Q: The target is an enoyl-CoA hydratase/isomerase family protein from Sphingomonadales, possibly a single domain of it, and the binder is an 80-residue minibinder.

Target: WRSANQAAINRVQYKLARLALPTLAYIEGDCIGGGCGLALACDLRVATSSARLGITPAKLGLVYPFHDVKLLTDLVGPGQAKRILFTGGLIDAQEAMRIGLIECIDDDPTSIIEALTAASPHSIREGKKFVRRVLDGQEEDDEATLRVFADAFVGPDFLEGTTAFVEKRRPQFGK

Starting design: DDEDLDEELPDIDDLDSDEEKAEAVEKEIKMAIKLIKYLAKNSNFSGSRYVIISYDGYLRILKMSSGEWVSKAGSTDSSR

The two are predicted to dock like this:
Amino acid sequence: WRSANQAAINRVQYKLARLALPTLAYIEGDCIGGGCGLALACDLRVATSSARLGITPAKLGLVYPFHDVKLLTDLVGPGQAKRILFTGGLIDAQEAMRIGLIECIDDDPTSIIEALTAASPHSIREGKKFVRRVLDGQEEDDEATLRVFADAFVGPDFLEGTTAFVEKRRPQFGK
Amino acid sequence: DDEDLDEELPDIDDLDSDEEKAEAVEKEIKMAIKLIKYLAKNSNFSGSRYVIISYDGYLRILKMSSGEWVSKAGSTDSSR
Repeated sequence: WRSANQAAINRVQYKLARLALPTLAYIEGDCIGGGCGLALACDLRVATSSARLGITPAKLGLVYPFHDVKLLTDLVGPGQAKRILFTGGLIDAQEAMRIGLIECIDDDPTSIIEALTAASPHSIREGKKFVRRVLDGQEEDDEATLRVFADAFVGPDFLEGTTAFVEKRRPQFGK
Repeated sequence: DDEDLDEELPDIDDLDSDEEKAEAVEKEIKMAIKLIKYLAKNSNFSGSRYVIISYDGYLRILKMSSGEWVSKAGSTDSSR
């Protein structure tokens, strides 16, 4: 029963990380235990200066779920992942940013949200897919990745982006 | 499960019309909401928010403590 429930959680984390749209976890308070798993599965983590993250299974004699270990390791690297897993404690926002557990400390996330909404959606979606390919072990271009790169130069967002630049206005990208 | 969390979503970048793309974006947003709510059910997230970036000028924010969705434009002064 616990194994079946954990398998469902893992499947949901897997799918969330592979959605086309970018996701951002804005962490305003404590992010502890299972809540960390949700934040780890988002594309970006921004925390307030007072936020803390707790990955504490060692303090409870538990084993962190394997998929959560994968997500953690992808973010902080194996050395910091082991330190967190072995010592189990609260990590303040400054330490989390230093080791790559969060991308940014910001008490008002408006500027990063505005940057995301102002950028080309096509570029963001394809960039997310490329990062996923790298995380899944791909080391070189294939025919599809080369085509995505080349096709962007004739795509509507590049046309709008260059047109808006010449006209000295903000681009109005598509969907 | 009552919600089909395994539903396959169309690749937005394979669609030709703005109407098809808009529909696919909305399906992505709905799926993101389902997945986030599923993971958050037993979360201890006081005050945390989750933002799903929509490219039609809407932001989708799920406030964990209320489950409330907020719509707002990604640019200034959009009345949507």

How does this design sit?

A: The structures here, and every verdict on binding, come from computation rather than measurement. The binder's second helix lays M31, L35, I36, Y38 and L39 across a largely hydrophobic patch that includes target V12, L16, L19 and L38. Its acidic N-terminal stretch forms salt bridges with target R11, R125 and K129.

Q: What does L to F at position 35, in the binder's second helix, do?

A: Predicted binding is essentially unchanged. Like leucine, phenylalanine rests against target V12, K15, L16 and L19, though binder E7 and M31 lose contact with K15. The patch seems to accept a larger hydrophobic group without rewarding it.

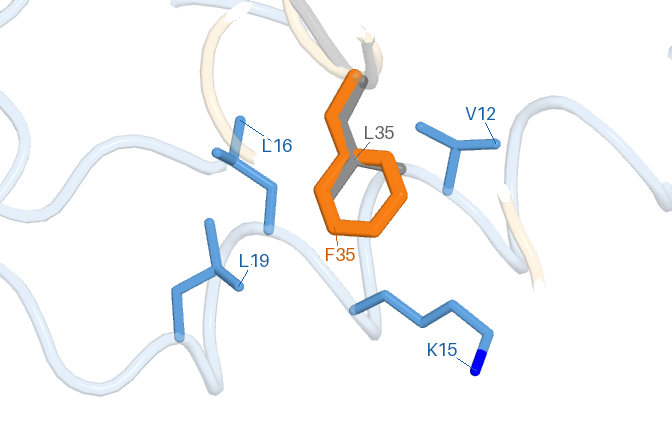
L to F at position 35 beside target V12, K15, L16 and L19, with the old side chain gray, the new one orange and target residues blue. These views use one predicted model apiece and draw its polar contacts as dashes; the description keeps to bonds found in a majority of the models.

Q: And I to L at position 12, in the loop after the first helix?

A: Computed binding goes down. Isoleucine lies against target R125, while leucine keeps that contact and adds target A20. The contacts do not explain the loss, though isoleucine's branching near the backbone may suit this loop better.

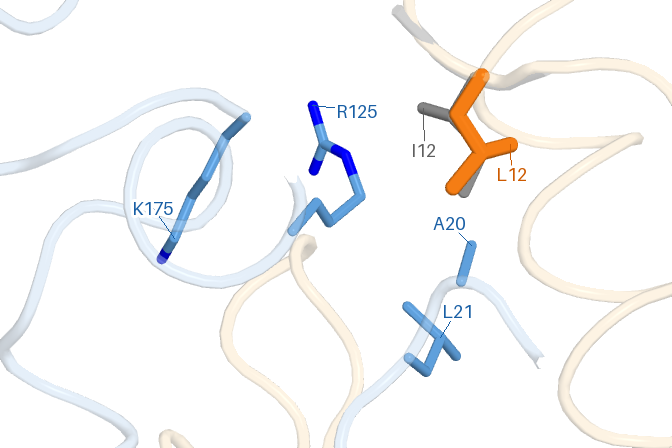
I to L at position 12, with target A20, L21, R125 and K175.

Q: Next door, what about D to E at position 13?

A: It performs about the same in silico. Both acids hydrogen-bond to target H122, pair with R125 and sit near the like-charged E126. The longer glutamate gives up the salt bridge to K129 but leans on H122 and E126, apparently an even trade.

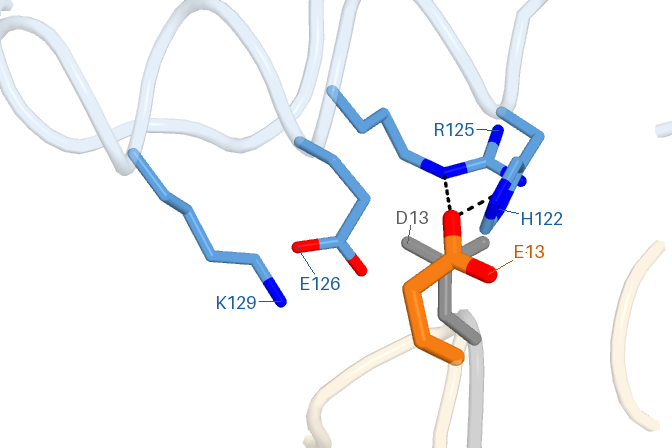
D to E at position 13, with target H122, R125, E126 and K129.

Q: How does R to A at position 49, in the first strand, fare?

A: It is predicted to boost binding, and this variant becomes the reference. Arginine lies against target E28 and forms a salt bridge with it, whereas alanine has no lasting target contact. Losing those interactions cannot itself explain a gain. Perhaps removing the long side chain lets the strand settle closer to the target.

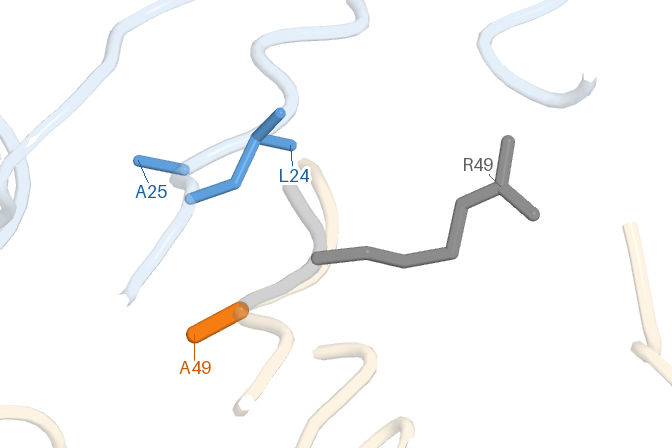
R to A at position 49 near target L24 and A25, with the old binder overlaid on the new pose.

Q: With A49 in place, what comes of L to V at loop position 9?

A: The variant underperforms in silico. Leucine only grazes target L19, and the shorter valine loses even that, although binder E28 now reaches L19. Leucine's length may help seat the loop, but so faint a contact is thin evidence.

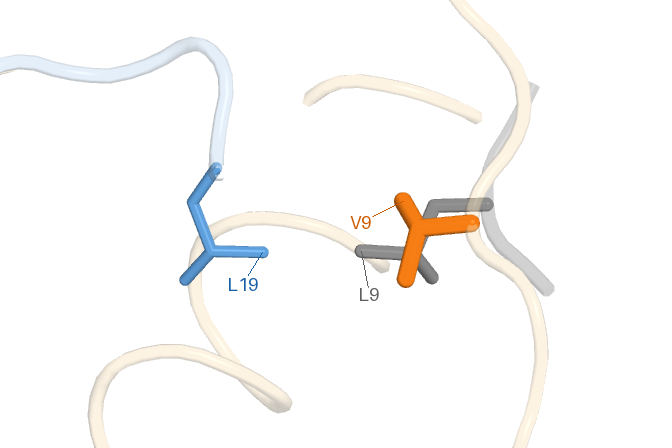
L to V at position 9, with target L19.

Q: What about S to M at position 46, in the first strand?

A: Computed binding holds level. Serine brushes target D30, while methionine makes a backbone-to-backbone hydrogen bond with target E28, which needs no particular side chain. Elsewhere, binder D13 gains contact with target E126, and binder F45 leaves target G35.

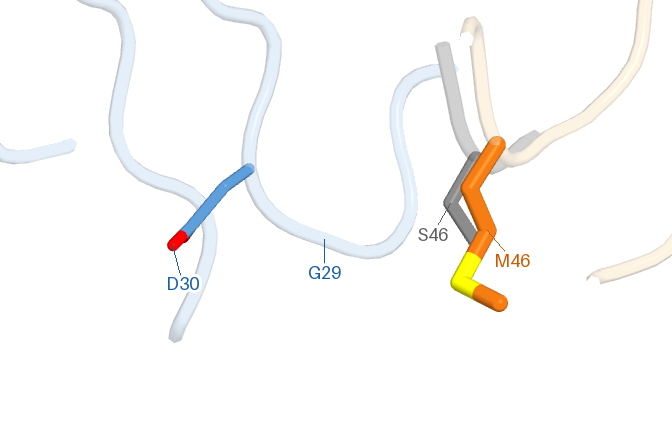
S to M at position 46, with target G29 and D30.

Q: And L to I at position 5, in the first helix?

A: Predicted binding is improved, so I5 joins A49 in the reference. Leucine only skims target V12 and K15, whereas isoleucine nestles against R11 and V12, suggesting a better fit for its shape. Far along the chain, binder T76 also gains contact with target E114 and a hydrogen bond to T117, so the benefit may not be purely local.

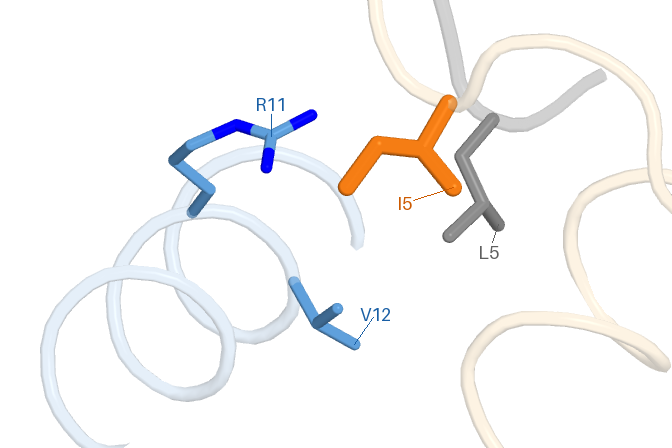
L to I at position 5, with target R11 and V12.

Q: What happens with K to E at position 21, in the second helix?

A: The result is a large predicted loss. Lysine lies against target K175, while glutamate finds no stable partner, despite a charge that might seem to suit K175. The pose shifts, breaking binder E7's hydrogen bond to target K15 and binder D11's salt bridge with target K129. Another negative charge may unsettle this already acidic part of the binder.

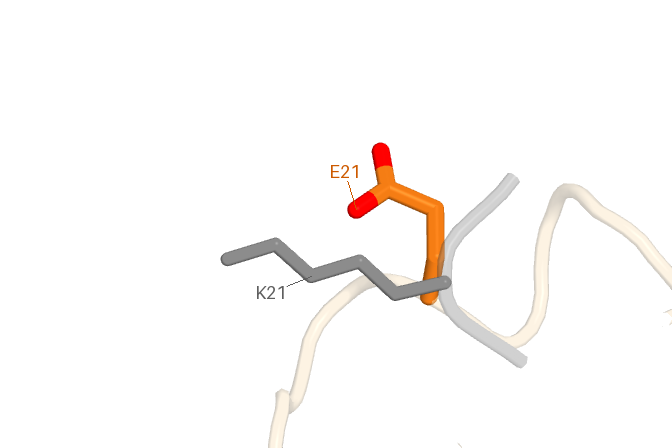
K to E at position 21, with the old binder overlaid on the new pose and no target residue near enough to draw.

Q: How about D to E at position 77, in the C-terminal loop?

A: Predicted binding is reduced. Neither acid keeps a contact with the target. Binder Y55 loses touch with target A118 and Q172, and binder S46 gains a backbone hydrogen bond to target D30. Any effect seems indirect, and its cause is unclear.

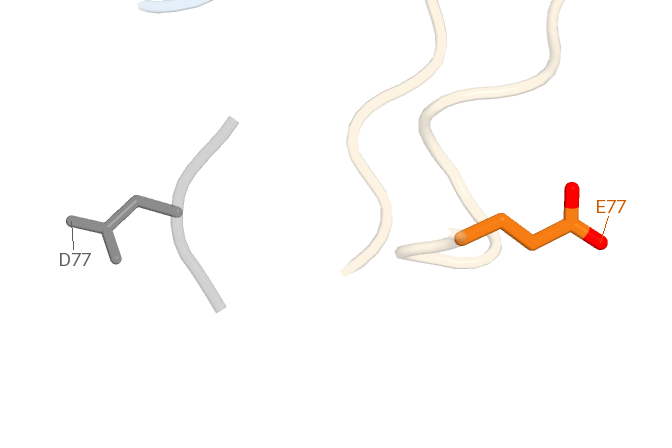
D to E at position 77, with the old binder overlaid on the new pose and no target residue in range.

Q: What does Y to N at position 55, in the loop between the first and second strands, do?

A: Computed binding goes up, and N55 is carried forward with I5 and A49. Tyrosine rests on target A118 and Q172 and hydrogen-bonds to the backbone of P171. Asparagine instead bonds backbone to backbone with target T117 and also hydrogen-bonds to the backbone of F173, while binder S54 settles onto target P121. A compact polar residue probably lets this turn approach more closely.

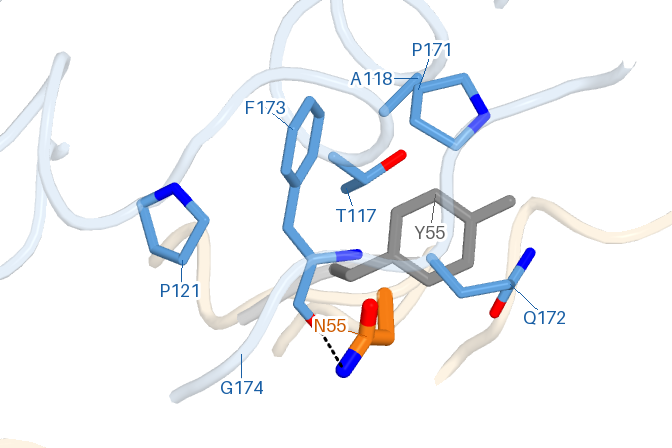
Y to N at position 55, with target T117, A118, P121 and P171 to G174.

Q: Back in the N-terminal loop, what about D to S at position 13?

A: There is no clear change in predicted binding. Serine gives up the salt bridges to target R125 and K129 and the hydrogen bond to H122, but hydrogen-bonds to E126 instead of placing a like charge beside it. Since aspartate, glutamate and serine perform alike, attraction and repulsion may roughly cancel here.

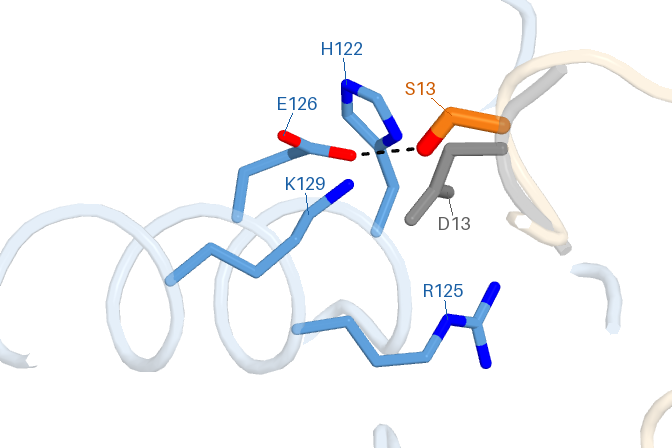
D to S at position 13, with target H122, R125, E126 and K129.

Q: And R to K at position 80, the binder's C-terminus?

A: It matches the reference in silico. Arginine sits near the like-charged target R170, and lysine makes no persistent contact. Any repulsion from this probably mobile tail seems to matter little.

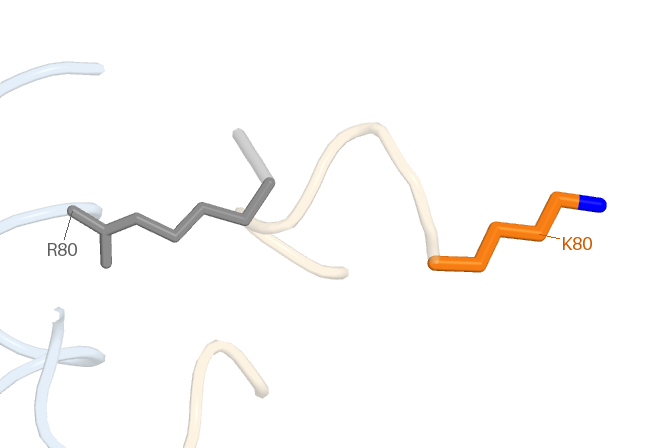
R to K at position 80, with the old binder overlaid on the new pose and no target residue close by.

Q: What follows from F to Y at position 45, in the loop before the first strand?

A: It is predicted to diminish binding sharply. Phenylalanine sits against target I27 and L38. Tyrosine keeps both, adds A25 and hydrogen-bonds to the backbone of Y26, but binder I52 and T76 lose their hold on target I113. Accommodating a hydroxyl in this hydrophobic site may displace the binder enough to outweigh the new bond.

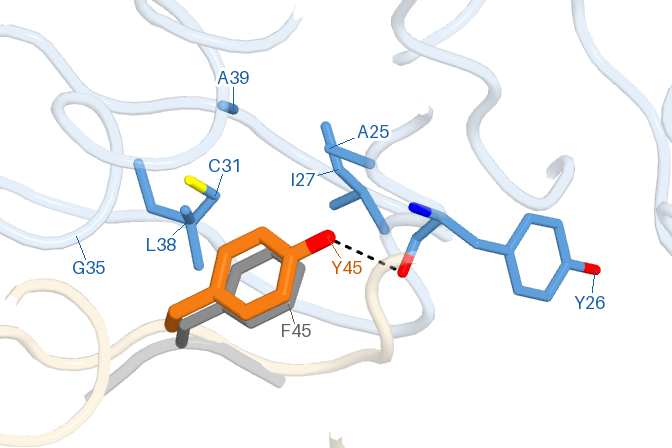
F to Y at position 45, with target A25, Y26, I27, C31, G35, L38 and A39.

Q: How does T to F at position 76, in the C-terminal loop, fare?

A: Computed binding stays about where it is. Both residues touch target I113 and E114. Phenylalanine trades threonine's hydrogen bond to T117 for contact with target T110, and binder R80 gains a salt bridge to E114. These changes appear to balance.

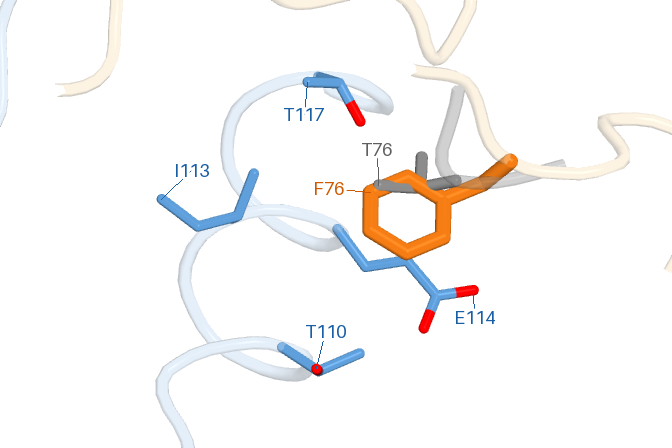
T to F at position 76, with target T110, I113, E114 and T117.

Q: And L to I at position 35, in the second helix?

A: Predicted binding is unchanged. Isoleucine covers the same target V12, K15, L16 and L19 as leucine and phenylalanine, suggesting that hydrophobic character matters more here than exact shape.

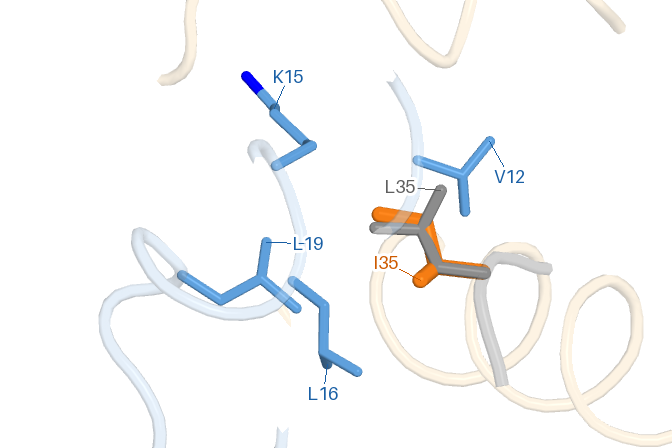
L to I at position 35, with target V12, K15, L16 and L19.

Q: Which design comes out best overall?

A: The one combining L to I at position 5, R to A at position 49 and Y to N at position 55. It far outperforms the start in silico, with a confidently modelled interface.

Final design: DDEDIDEELPDIDDLDSDEEKAEAVEKEIKMAIKLIKYLAKNSNFSGSAYVIISNDGYLRILKMSSGEWVSKAGSTDSSR

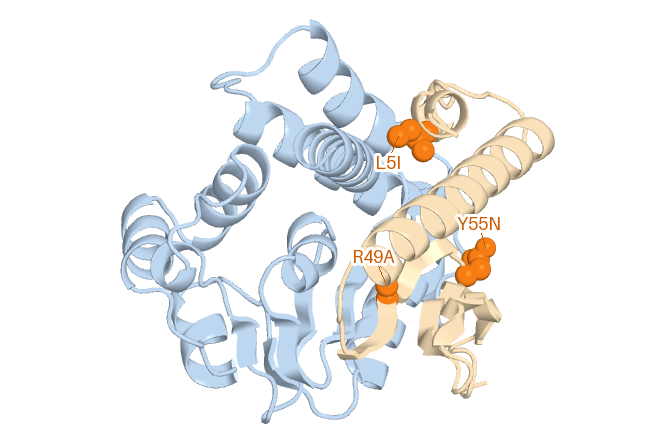
The whole final complex, with the target pale blue, the binder pale orange and side chains that differ from the start as orange spheres.

Q: So what does this target want from a binder?

A: The predictions favor hydrophobic side chains at binder positions 31, 35, 36 and 39, covering the patch around target V12, L16, L19 and L38, with some freedom of shape at 35. Phenylalanine at 45 suits target I27 and L38. Binder S46, S48, Y50 and I52 pair their backbones with target E28, Y26, L24 and P22, extending the target's sheet. Alanine is favored over arginine at 49 within that strand, and asparagine over tyrosine at 55 just beyond it.

Toward the N-terminus, the predictions favor isoleucine at 5 and 12, leucine at 9 and lysine at 21, while binder D2, D6 and D11 supply acidic partners for target R11 and K129. Positions 13, 46, 76 and 80 tolerate the replacements tried. The edits to avoid are above all glutamate at 21 and tyrosine at 45, followed by valine at 9, leucine at 12 and glutamate at 77.